Client: What is the target, and where does the antibody sit on it?

Consultant: It is a PepSY domain-containing protein from Vibrionaceae. The site is a stretch of strand, loop and helix at its C-terminal end, plus part of an earlier helix. The structures and binding effects here, however plausible, are computed rather than measured.

Client: The target sequence is: MLKKSVIYLAALLSIFSQNVLADNHQNGHELVQDIQTADTRIEIDEDQDEVYEAVKLGLIKPFSELYTTVAQDFNGRIIKVELEEDDDEWTYELKIVHNNNVLKVEYNAANLAITEIKGRDIRAALK

The starting Fv, numbered sequentially along each chain, is: VH: EVQLVESGGGLVQPGGSLRLSCAASEIYSDKDLYRWVRQAPGKGLEWVSDIIRREVLNYADSVKGRFSISRDNSKNTMYLQMSDLRAEDTAVYYCARSKGQLPWGADVWGQGTTVTVSS VL: DIQMTQSPASLSASVGDRVTISCQASQDVLNQLNWYQHKPGRAPKLLIFDASNLYTGVPSRFSGSGSGTHFTLTISSLQPEDIATYYCLQEIEPPFTFGGGTKVEIK

Structure prediction before any mutation:
């Protein structure tokens, strides 16, 4: 009987409780997506556990802080958010639409500084 | 009333390094665009690099991987670190600023500093 | 990369003449085209921004027109102090690129 039997009482229930709590807190993709983002494509390349640990360590600011920062920096609307890790550095890559132009914008995920802007007519989109 | 003053030019051997400075008479704004433009002897103007919002860095293909632009707001100074210098890098180097978001035309220029790369 | 082609490469005209310099972009740059004046031994100066806007302090004899891929700089009545090389610059996207320049001289 495998429903795991976690059959074993106090220890297994304790393990299940830890796993349930850990899953709720260790779901890094949900932890970072702390606001609703209608009509936005979300891509997170790294595993739930890796993202969770990075958020705990302050290496990733969540969407609520990201969206607030982007609203201060850019005119237009976010249509895609991608979270990536390379060489222990986390990056948000965004697509922002303004005046029928799609801009690619990168933010450092830890400090929310803009690190790249690509596209046409960038100055119309910058605040 | 804004003035930009370049310094750090000189004679350097091929493969050498040099750091140019651009000191501004007013406090740098995070919204200002700063850039380097050069003119080789007998040639036209060439865009080299710019910096937007402290960390958005752009480079001409001819200098990518060899040059690094930066700024130090506490000193009102922008820098161009040049490495692996080549004869074609010989030029007068101008720094320029575009104030605020618009226009992005460089409206303030320094008088230039000369870099000569020669054996 | 967007290439900018200026013509003519040089010209010679009399004081009071109308002078026209053209700039052609290899791709659509909208109105993101600036004009600069450069005299030997001096810093470049911004004349026209966004294709047609006269920069502060620039004499009204200078004007710019065009959009997309074809632009002109006009000096309505050439003056001795206008001896310089004139450059267009596209600002639509990196790498930002200058035209080859037009050298203007007095006959």
């Amino acid at each position: 009987m495998l429903k795991k039997s976690v059959i074993y009482l106090a220890a297994l229930l304790s393990i299940f409780s830890q796993n349930v709590l850990a899953d709720n807190h260790q779901n890094g993709h949900e932890l970072v997506q702390d606001i609703q983002t209608a009509d936005t494509r979300i891509e997170i390349d790294e595993d739930q556990d890796e993202v969770y640990e990075a958020v705990k360590l302050g290496l990733i600011k969540p969407f609520s802080e990201l969206y607030t920062t982007v609203a201060q920096d850019f005119n237009g609307r976010i249509i895609k958010v991608e979270l990536e890790e390379d060489d222990d550095e986390w990056t948000y890559e965004l697509k922002i639409v303004h005046n029928n132009n799609v801009l690619k914008v990168e933010y450092n995920a830890a400090n929310l500084a803009i690190t790249e802007i690509k596209g046409r007519d960038i100055r119309a989109a910058l605040k | 009333e804004v003035q930009l003053v370049e310094s750090g030019g000189g004679l350097v051997q091929p493969g050498g390094s040099l750091r140019l400075s651009c000191a501004a008479s007013e406090i740098y704004s995070d919204k200002d665009l700063y850039r380097w433009v050069r003119q080789a002897p007998g040639k036209g103007l060439e865009w080299v690099s710019d910096i937007i919002r402290r960390e958005v860095l752009n480079y001409a293909d001819s200098v990518k991987g060899r040059f690094s632009i930066s700024r130090d707001n506490s000193k009102n100074t922008m820098y161009l670190q040049m490495s692996d210098l080549r004869a074609e890098d010989t030029a007068v180097y101008y720094c320029a600023r575009s104030k605020g978001q618009l226009p992005w035309g460089a409206d303030v220029w320094g008088q230039g500093t000369t870099v000569t790369v020669s054996s | 990369d967007i290439q900018m082609t200026q013509s003519p490469a040089s010209l010679s005209a009399s004081v009071g003449d109308r002078v026209t310099i053209s700039c052609q972009a290899s791709q659509d740059v909208l109105n993101q085209l600036n004009w600069y004046q450069h005299k030997p031994g001096r810093a470049p100066k911004l004349l026209i921004f966004d294709a047609s806007n006269l920069y502060t302090g620039v004499p009204s004899r200078f004007s710019g027109s065009g959009s997309g891929t074809h632009f002109t700089l006009t000096i309505s009545s050439l003056q001795p102090e206008d001896i310089a090389t004139y450059y267009c610059l596209q600002e639509i996207e990196p790498p930002f690129t200058f035209g080859g320049g037009t050298k203007v001289e007095i006959k």

For the opening round, summarise the binding consequence of VL glutamate 93 to glutamine.

Consultant: Binding is predicted to be unaltered. In CDR-L3, Glu93 packs against target Arg120 and forms a salt bridge with it, while neutral glutamine only grazes target Gly119 and Arg120. That charge pair seems dispensable. The starting design remains the running best.

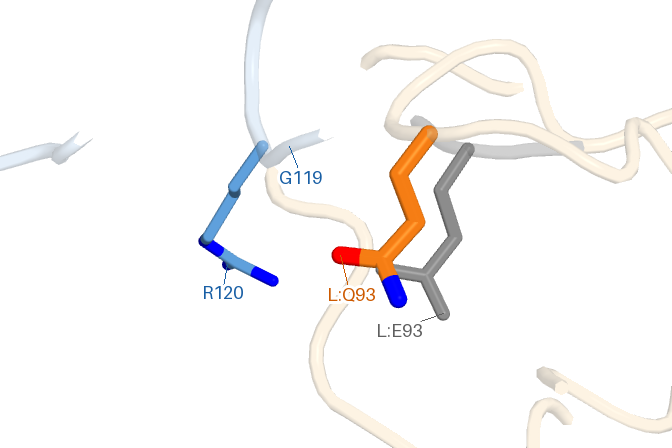
VL glutamate 93 to glutamine near target Gly119 and Arg120, with the old side chain gray, the new one orange and target residues blue. The close-ups each come from a single predicted structure, whose polar contacts are dashed; the text follows the consensus of the predictions, so the two can differ.

Client: Does VL isoleucine 92 to glutamate make the association less stable?

Consultant: Yes, far less stable in the prediction. Ile92 rests against target Arg120 and Asp121 and makes a backbone-to-backbone hydrogen bond with Asp121. The variant cannot be placed reliably, but a carboxylate beside Asp121 would plausibly be repelled. Isoleucine stays.

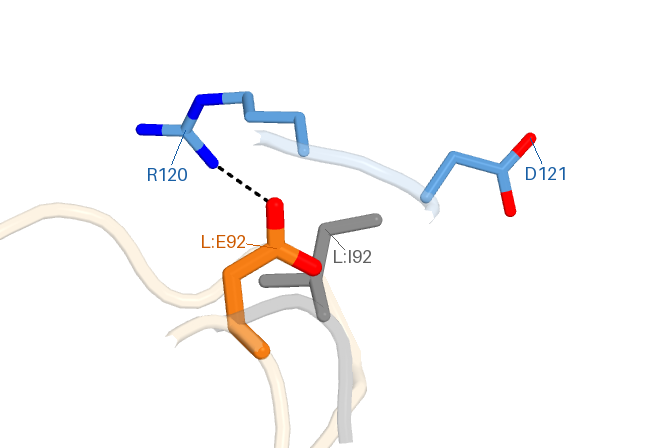
VL isoleucine 92 to glutamate, with target Arg120 and Asp121.

Client: Does VL leucine 30 to histidine weaken or strengthen the grip?

Consultant: It is predicted to weaken it, so leucine stays. This CDR-L1 residue only brushes target Asp121, and the variant has no dependable binding position, so the contacts leave the loss unexplained.

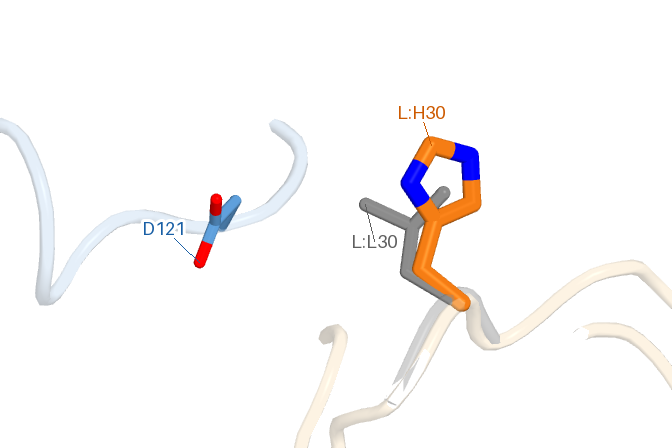
VL leucine 30 to histidine, laid onto the earlier pose beside target Asp121.

Client: Predict the effect of VL glutamine 32 to leucine on complex formation.

Consultant: Complex formation is predicted to be disfavoured. Gln32, also in CDR-L1, lightly touches target Asp121. The variant's placement is uncertain, but leucine cannot hydrogen bond and may suit this charged patch poorly. The mutation is dropped.

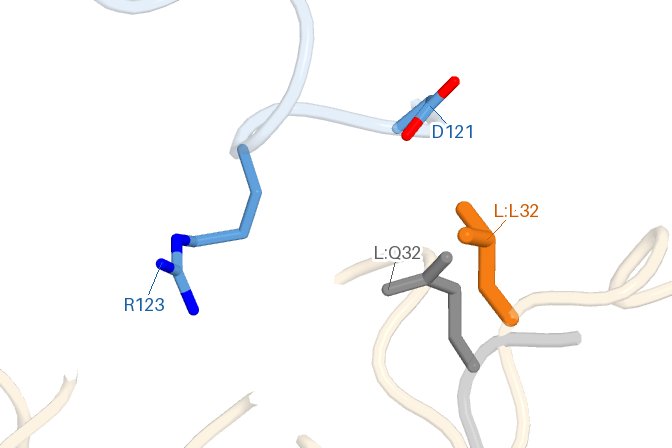
VL glutamine 32 to leucine, with target Asp121 and Arg123.

Client: What does VL valine 29 to tyrosine do to binding?

Consultant: Predicted binding is greatly reduced, and valine stays. Val29 hardly reaches target Arg120, and no trustworthy pose emerges with tyrosine. The large ring might distort CDR-L1, though the contacts cannot show that.

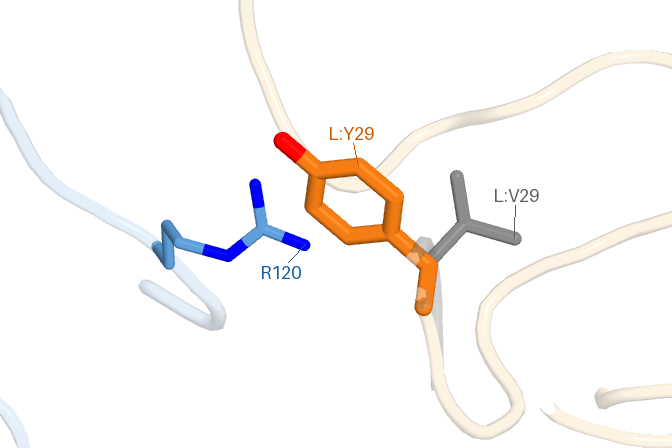
VL valine 29 to tyrosine, laid onto the earlier pose beside target Arg120.

Client: Do VL aspartate 50 to glycine and VL isoleucine 92 to valine together destabilise the association?

Consultant: Yes, it is predicted to become less stable. Asp50, in CDR-L2, has no lasting target contact here, while valine would shorten the side chain lying against target Arg120 and Asp121. The pose is unresolved, and neither mutation can be blamed alone. Both are dropped.

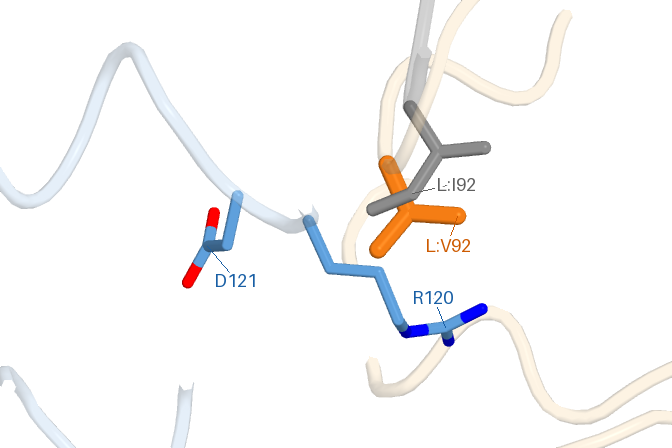
VL isoleucine 92 to valine, with target Arg120 and Asp121.

Client: How does VH tryptophan 104 to aspartate affect the grip?

Consultant: It weakens the predicted grip. Trp104, in CDR-H3, lies against target Arg123 and Leu126, and the variant has no reliable pose. This design probably depends on the ring's broad packing, which a small acid cannot supply. Tryptophan stays.

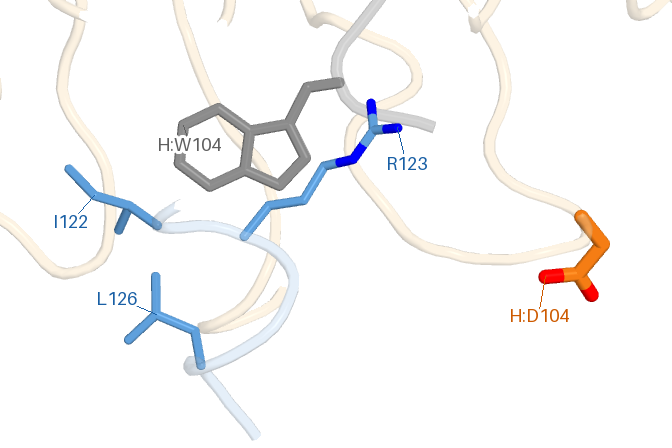
VH tryptophan 104 to aspartate, laid onto the earlier pose near target Ile122, Arg123 and Leu126.

Client: Predict the outcome of VH glutamate 55 to asparagine.

Consultant: Complex formation is predicted to be favoured, making this the running best. Both side chains, in CDR-H2, merely skim target Ala113, Ile114 and Thr115, so contacts do not explain the gain. Shedding a negative charge near target Asp73 and Glu116 may help.

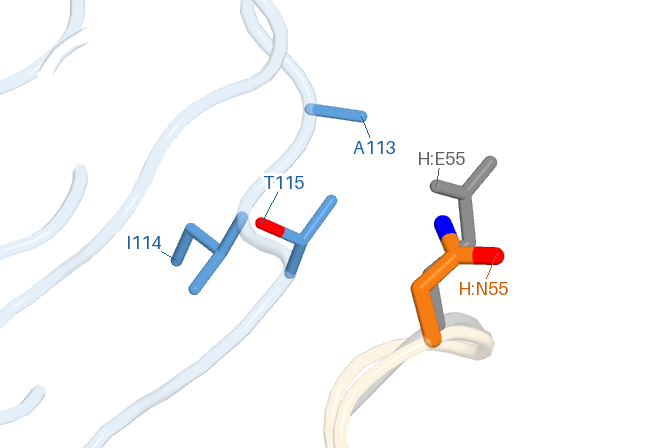
VH glutamate 55 to asparagine, with target Ala113, Ile114 and Thr115.

Client: Summarise the consequence of VH asparagine 55 to tryptophan with VH tryptophan 104 to tyrosine.

Consultant: Reduced binding is predicted. Where Asn55 skims the surface, Trp55 packs against target Asp73, Ile114, Ile117 and Leu126. VH Ile52 gains contact with target Leu126, and VL Pro94 with target Ile122. However, VH Val56 loses target Ile114, Glu116 and Ile117, and Tyr104 only grazes target Arg123, where tryptophan packed. Either mutation could be responsible, and neither is kept.

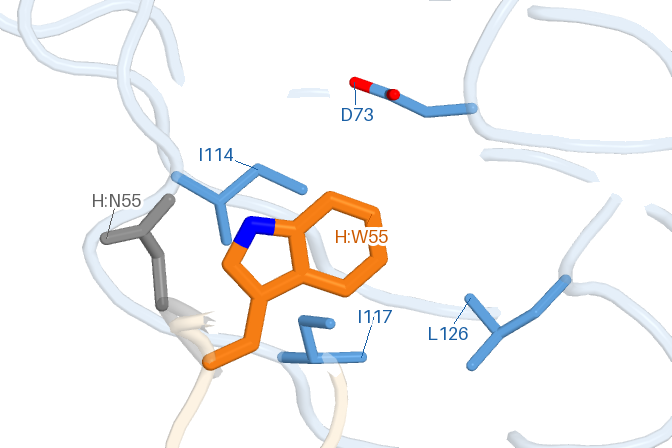
VH asparagine 55 to tryptophan, with the old binder laid onto the new pose near target Asp73, Ile114, Ile117 and Leu126.

Client: Does VH asparagine 55 to tyrosine make the association less stable?

Consultant: Yes, according to the prediction. Tyr55 reaches further than asparagine, hydrogen bonding to target Asp73 and packing against it, Ile114 and Leu126. VH Leu57 now meets target Ile117, and VH Asn58 and Lys64 meet target Glu116. But VH Arg53 loses its salt bridge to Asp73, and VH Val56 leaves Ile114 and Glu116. A ring here seems to displace its neighbours, so asparagine stays.

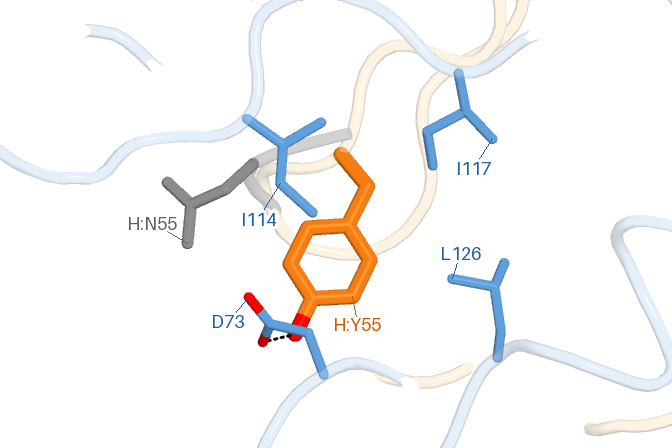
VH asparagine 55 to tyrosine, with the old binder laid onto the new pose near target Asp73, Ile114, Ile117 and Leu126.

Client: Does VL glutamine 32 to arginine weaken or strengthen the grip?

Consultant: It is predicted to strengthen it. In the running best, Gln32 hydrogen bonds to target Arg123. Arginine instead packs against target Asp121 and forms a salt bridge with it, which leucine could not do. That pairing apparently outweighs VH Arg35 coming close to the similarly charged Arg123. Arg32 is carried forward.

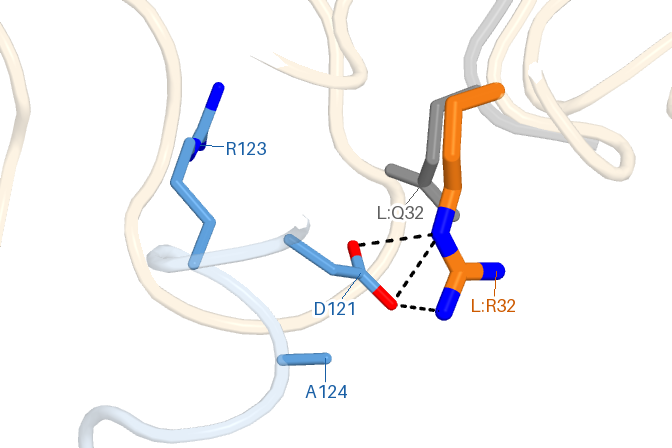
VL glutamine 32 to arginine, with target Asp121, Arg123 and Ala124.

Client: What does VH asparagine 58 to histidine mean for complex formation?

Consultant: It is predicted to be favoured. Asn58, in CDR-H2, makes no consistent contact, whereas histidine hydrogen bonds to the backbone of target Ile117, probably thanks to its longer reach. VL Pro94 also settles against target Ile122. His58 joins the running best.

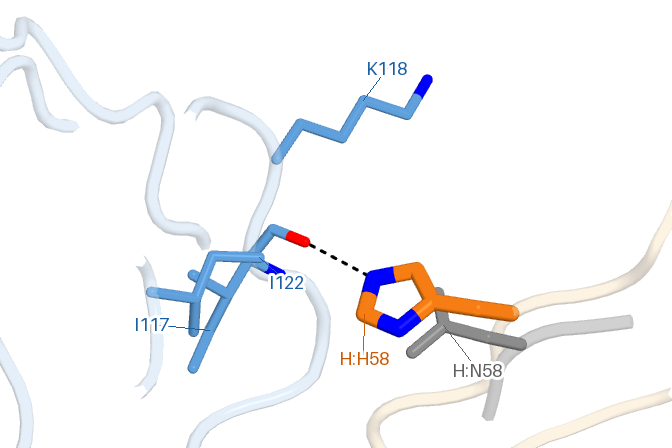
VH asparagine 58 to histidine, with target Ile117, Lys118 and Ile122.

Client: Summarise the effect of VH serine 98 to glycine.

Consultant: Predicted binding is unaltered. Glycine gives up this CDR-H3 serine's hydrogen bond to target Arg123, while VH Arg53 gains packing against target Ile114. The bond may be worth little, or the changes may cancel. Serine stays.

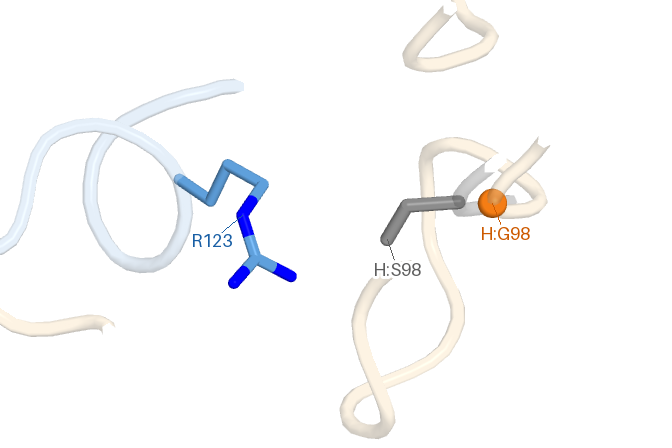
VH serine 98 to glycine, with target Arg123.

Client: Do VH tryptophan 104 to aspartate and VL proline 94 to tyrosine together make the association less stable?

Consultant: No, it is predicted to become more stable, and both are carried forward. By now Trp104 only brushes target Arg123, and Asp104 makes no steady contact. In CDR-L3, Tyr94 takes over proline's packing against target Ile122, while VL Ile92 loses its packing against target Arg120. Tryptophan may be easier to give up than before because it does less, and tyrosine may cover Ile122 better, but neither mutation can be credited alone.

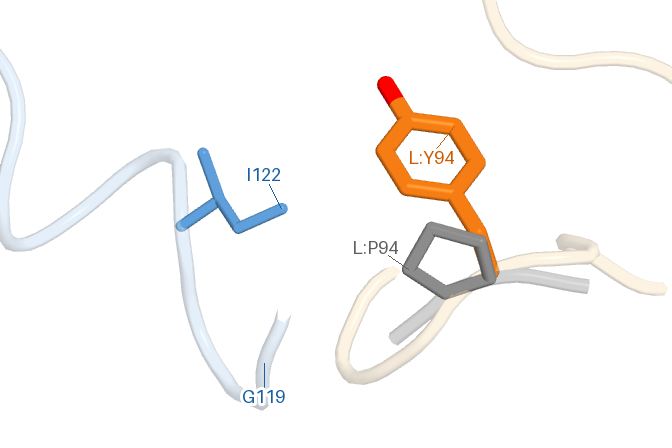
VL proline 94 to tyrosine, with target Gly119 and Ile122.

Client: Does VH arginine 53 to glutamine weaken or strengthen the grip?

Consultant: Neither, the predicted grip is essentially unchanged. In CDR-H2, Arg53 forms a salt bridge with target Asp73 and hydrogen bonds to the backbone of target Lys127. Glutamine instead packs against target Ile114 and Leu126. VH Lys31 picks up the Lys127 backbone and VH Leu102 meets target Arg123, which may compensate. Arginine stays.

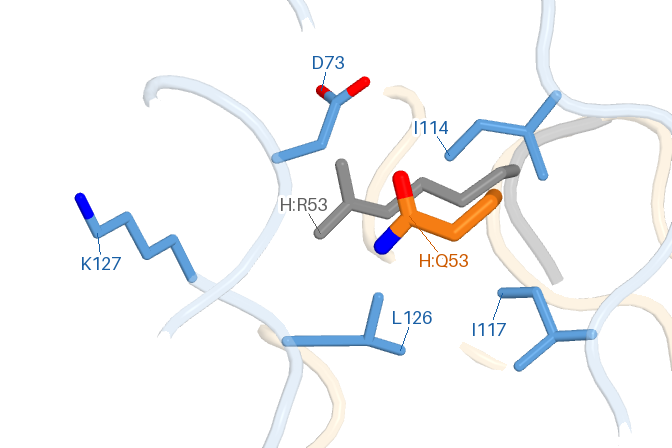
VH arginine 53 to glutamine, with target Asp73, Ile114, Ile117, Leu126 and Lys127.

Client: Which design is best overall?

Consultant: The one that adds VH Asn55, His58 and Asp104 and VL Arg32 and Tyr94. It is predicted to bind far better than the start, with a confidently modelled interface. Its sequence is: VH: EVQLVESGGGLVQPGGSLRLSCAASEIYSDKDLYRWVRQAPGKGLEWVSDIIRRNVLHYADSVKGRFSISRDNSKNTMYLQMSDLRAEDTAVYYCARSKGQLPDGADVWGQGTTVTVSS VL: DIQMTQSPASLSASVGDRVTISCQASQDVLNRLNWYQHKPGRAPKLLIFDASNLYTGVPSRFSGSGSGTHFTLTISSLQPEDIATYYCLQEIEYPFTFGGGTKVEIK

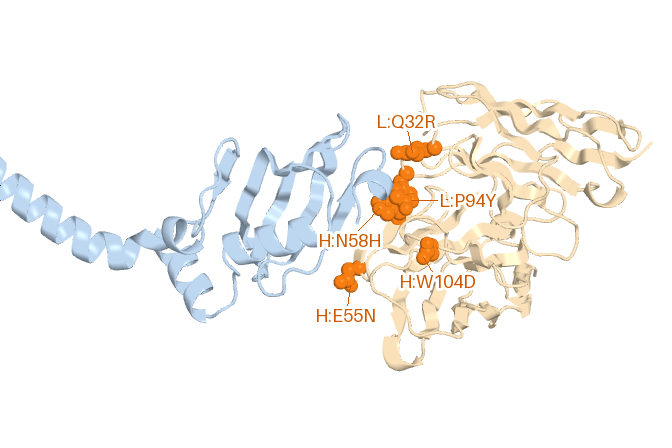
The final complex, target pale blue and binder pale orange, with side chains that differ from the start as orange spheres.

Client: What does this target want from a binder?

Consultant: The predictions favour matching its charged patch: arginine at VL 32 for target Asp121, with VL Asp50 and Glu91 pairing with target Arg123. They favour isoleucine at VL 92, whose backbone bonds to Asp121, and a hydrogen-bonding histidine at VH 58 for the target's Ile117 backbone. Nonpolar packing comes from VH Val56 on target Ile114, Glu116 and Ile117, and VL Tyr94 on target Ile122. The salt bridges from VL Glu93 to target Arg120 and VH Arg53 to target Asp73 each appear replaceable.

At VH 55, small neutral asparagine is preferred to glutamate or a bulky ring. The predictions also argue against glutamate at VL 92, tyrosine at VL 29, histidine at VL 30, leucine at VL 32, and removing VH Trp104 while it still packs against target Arg123 and Leu126.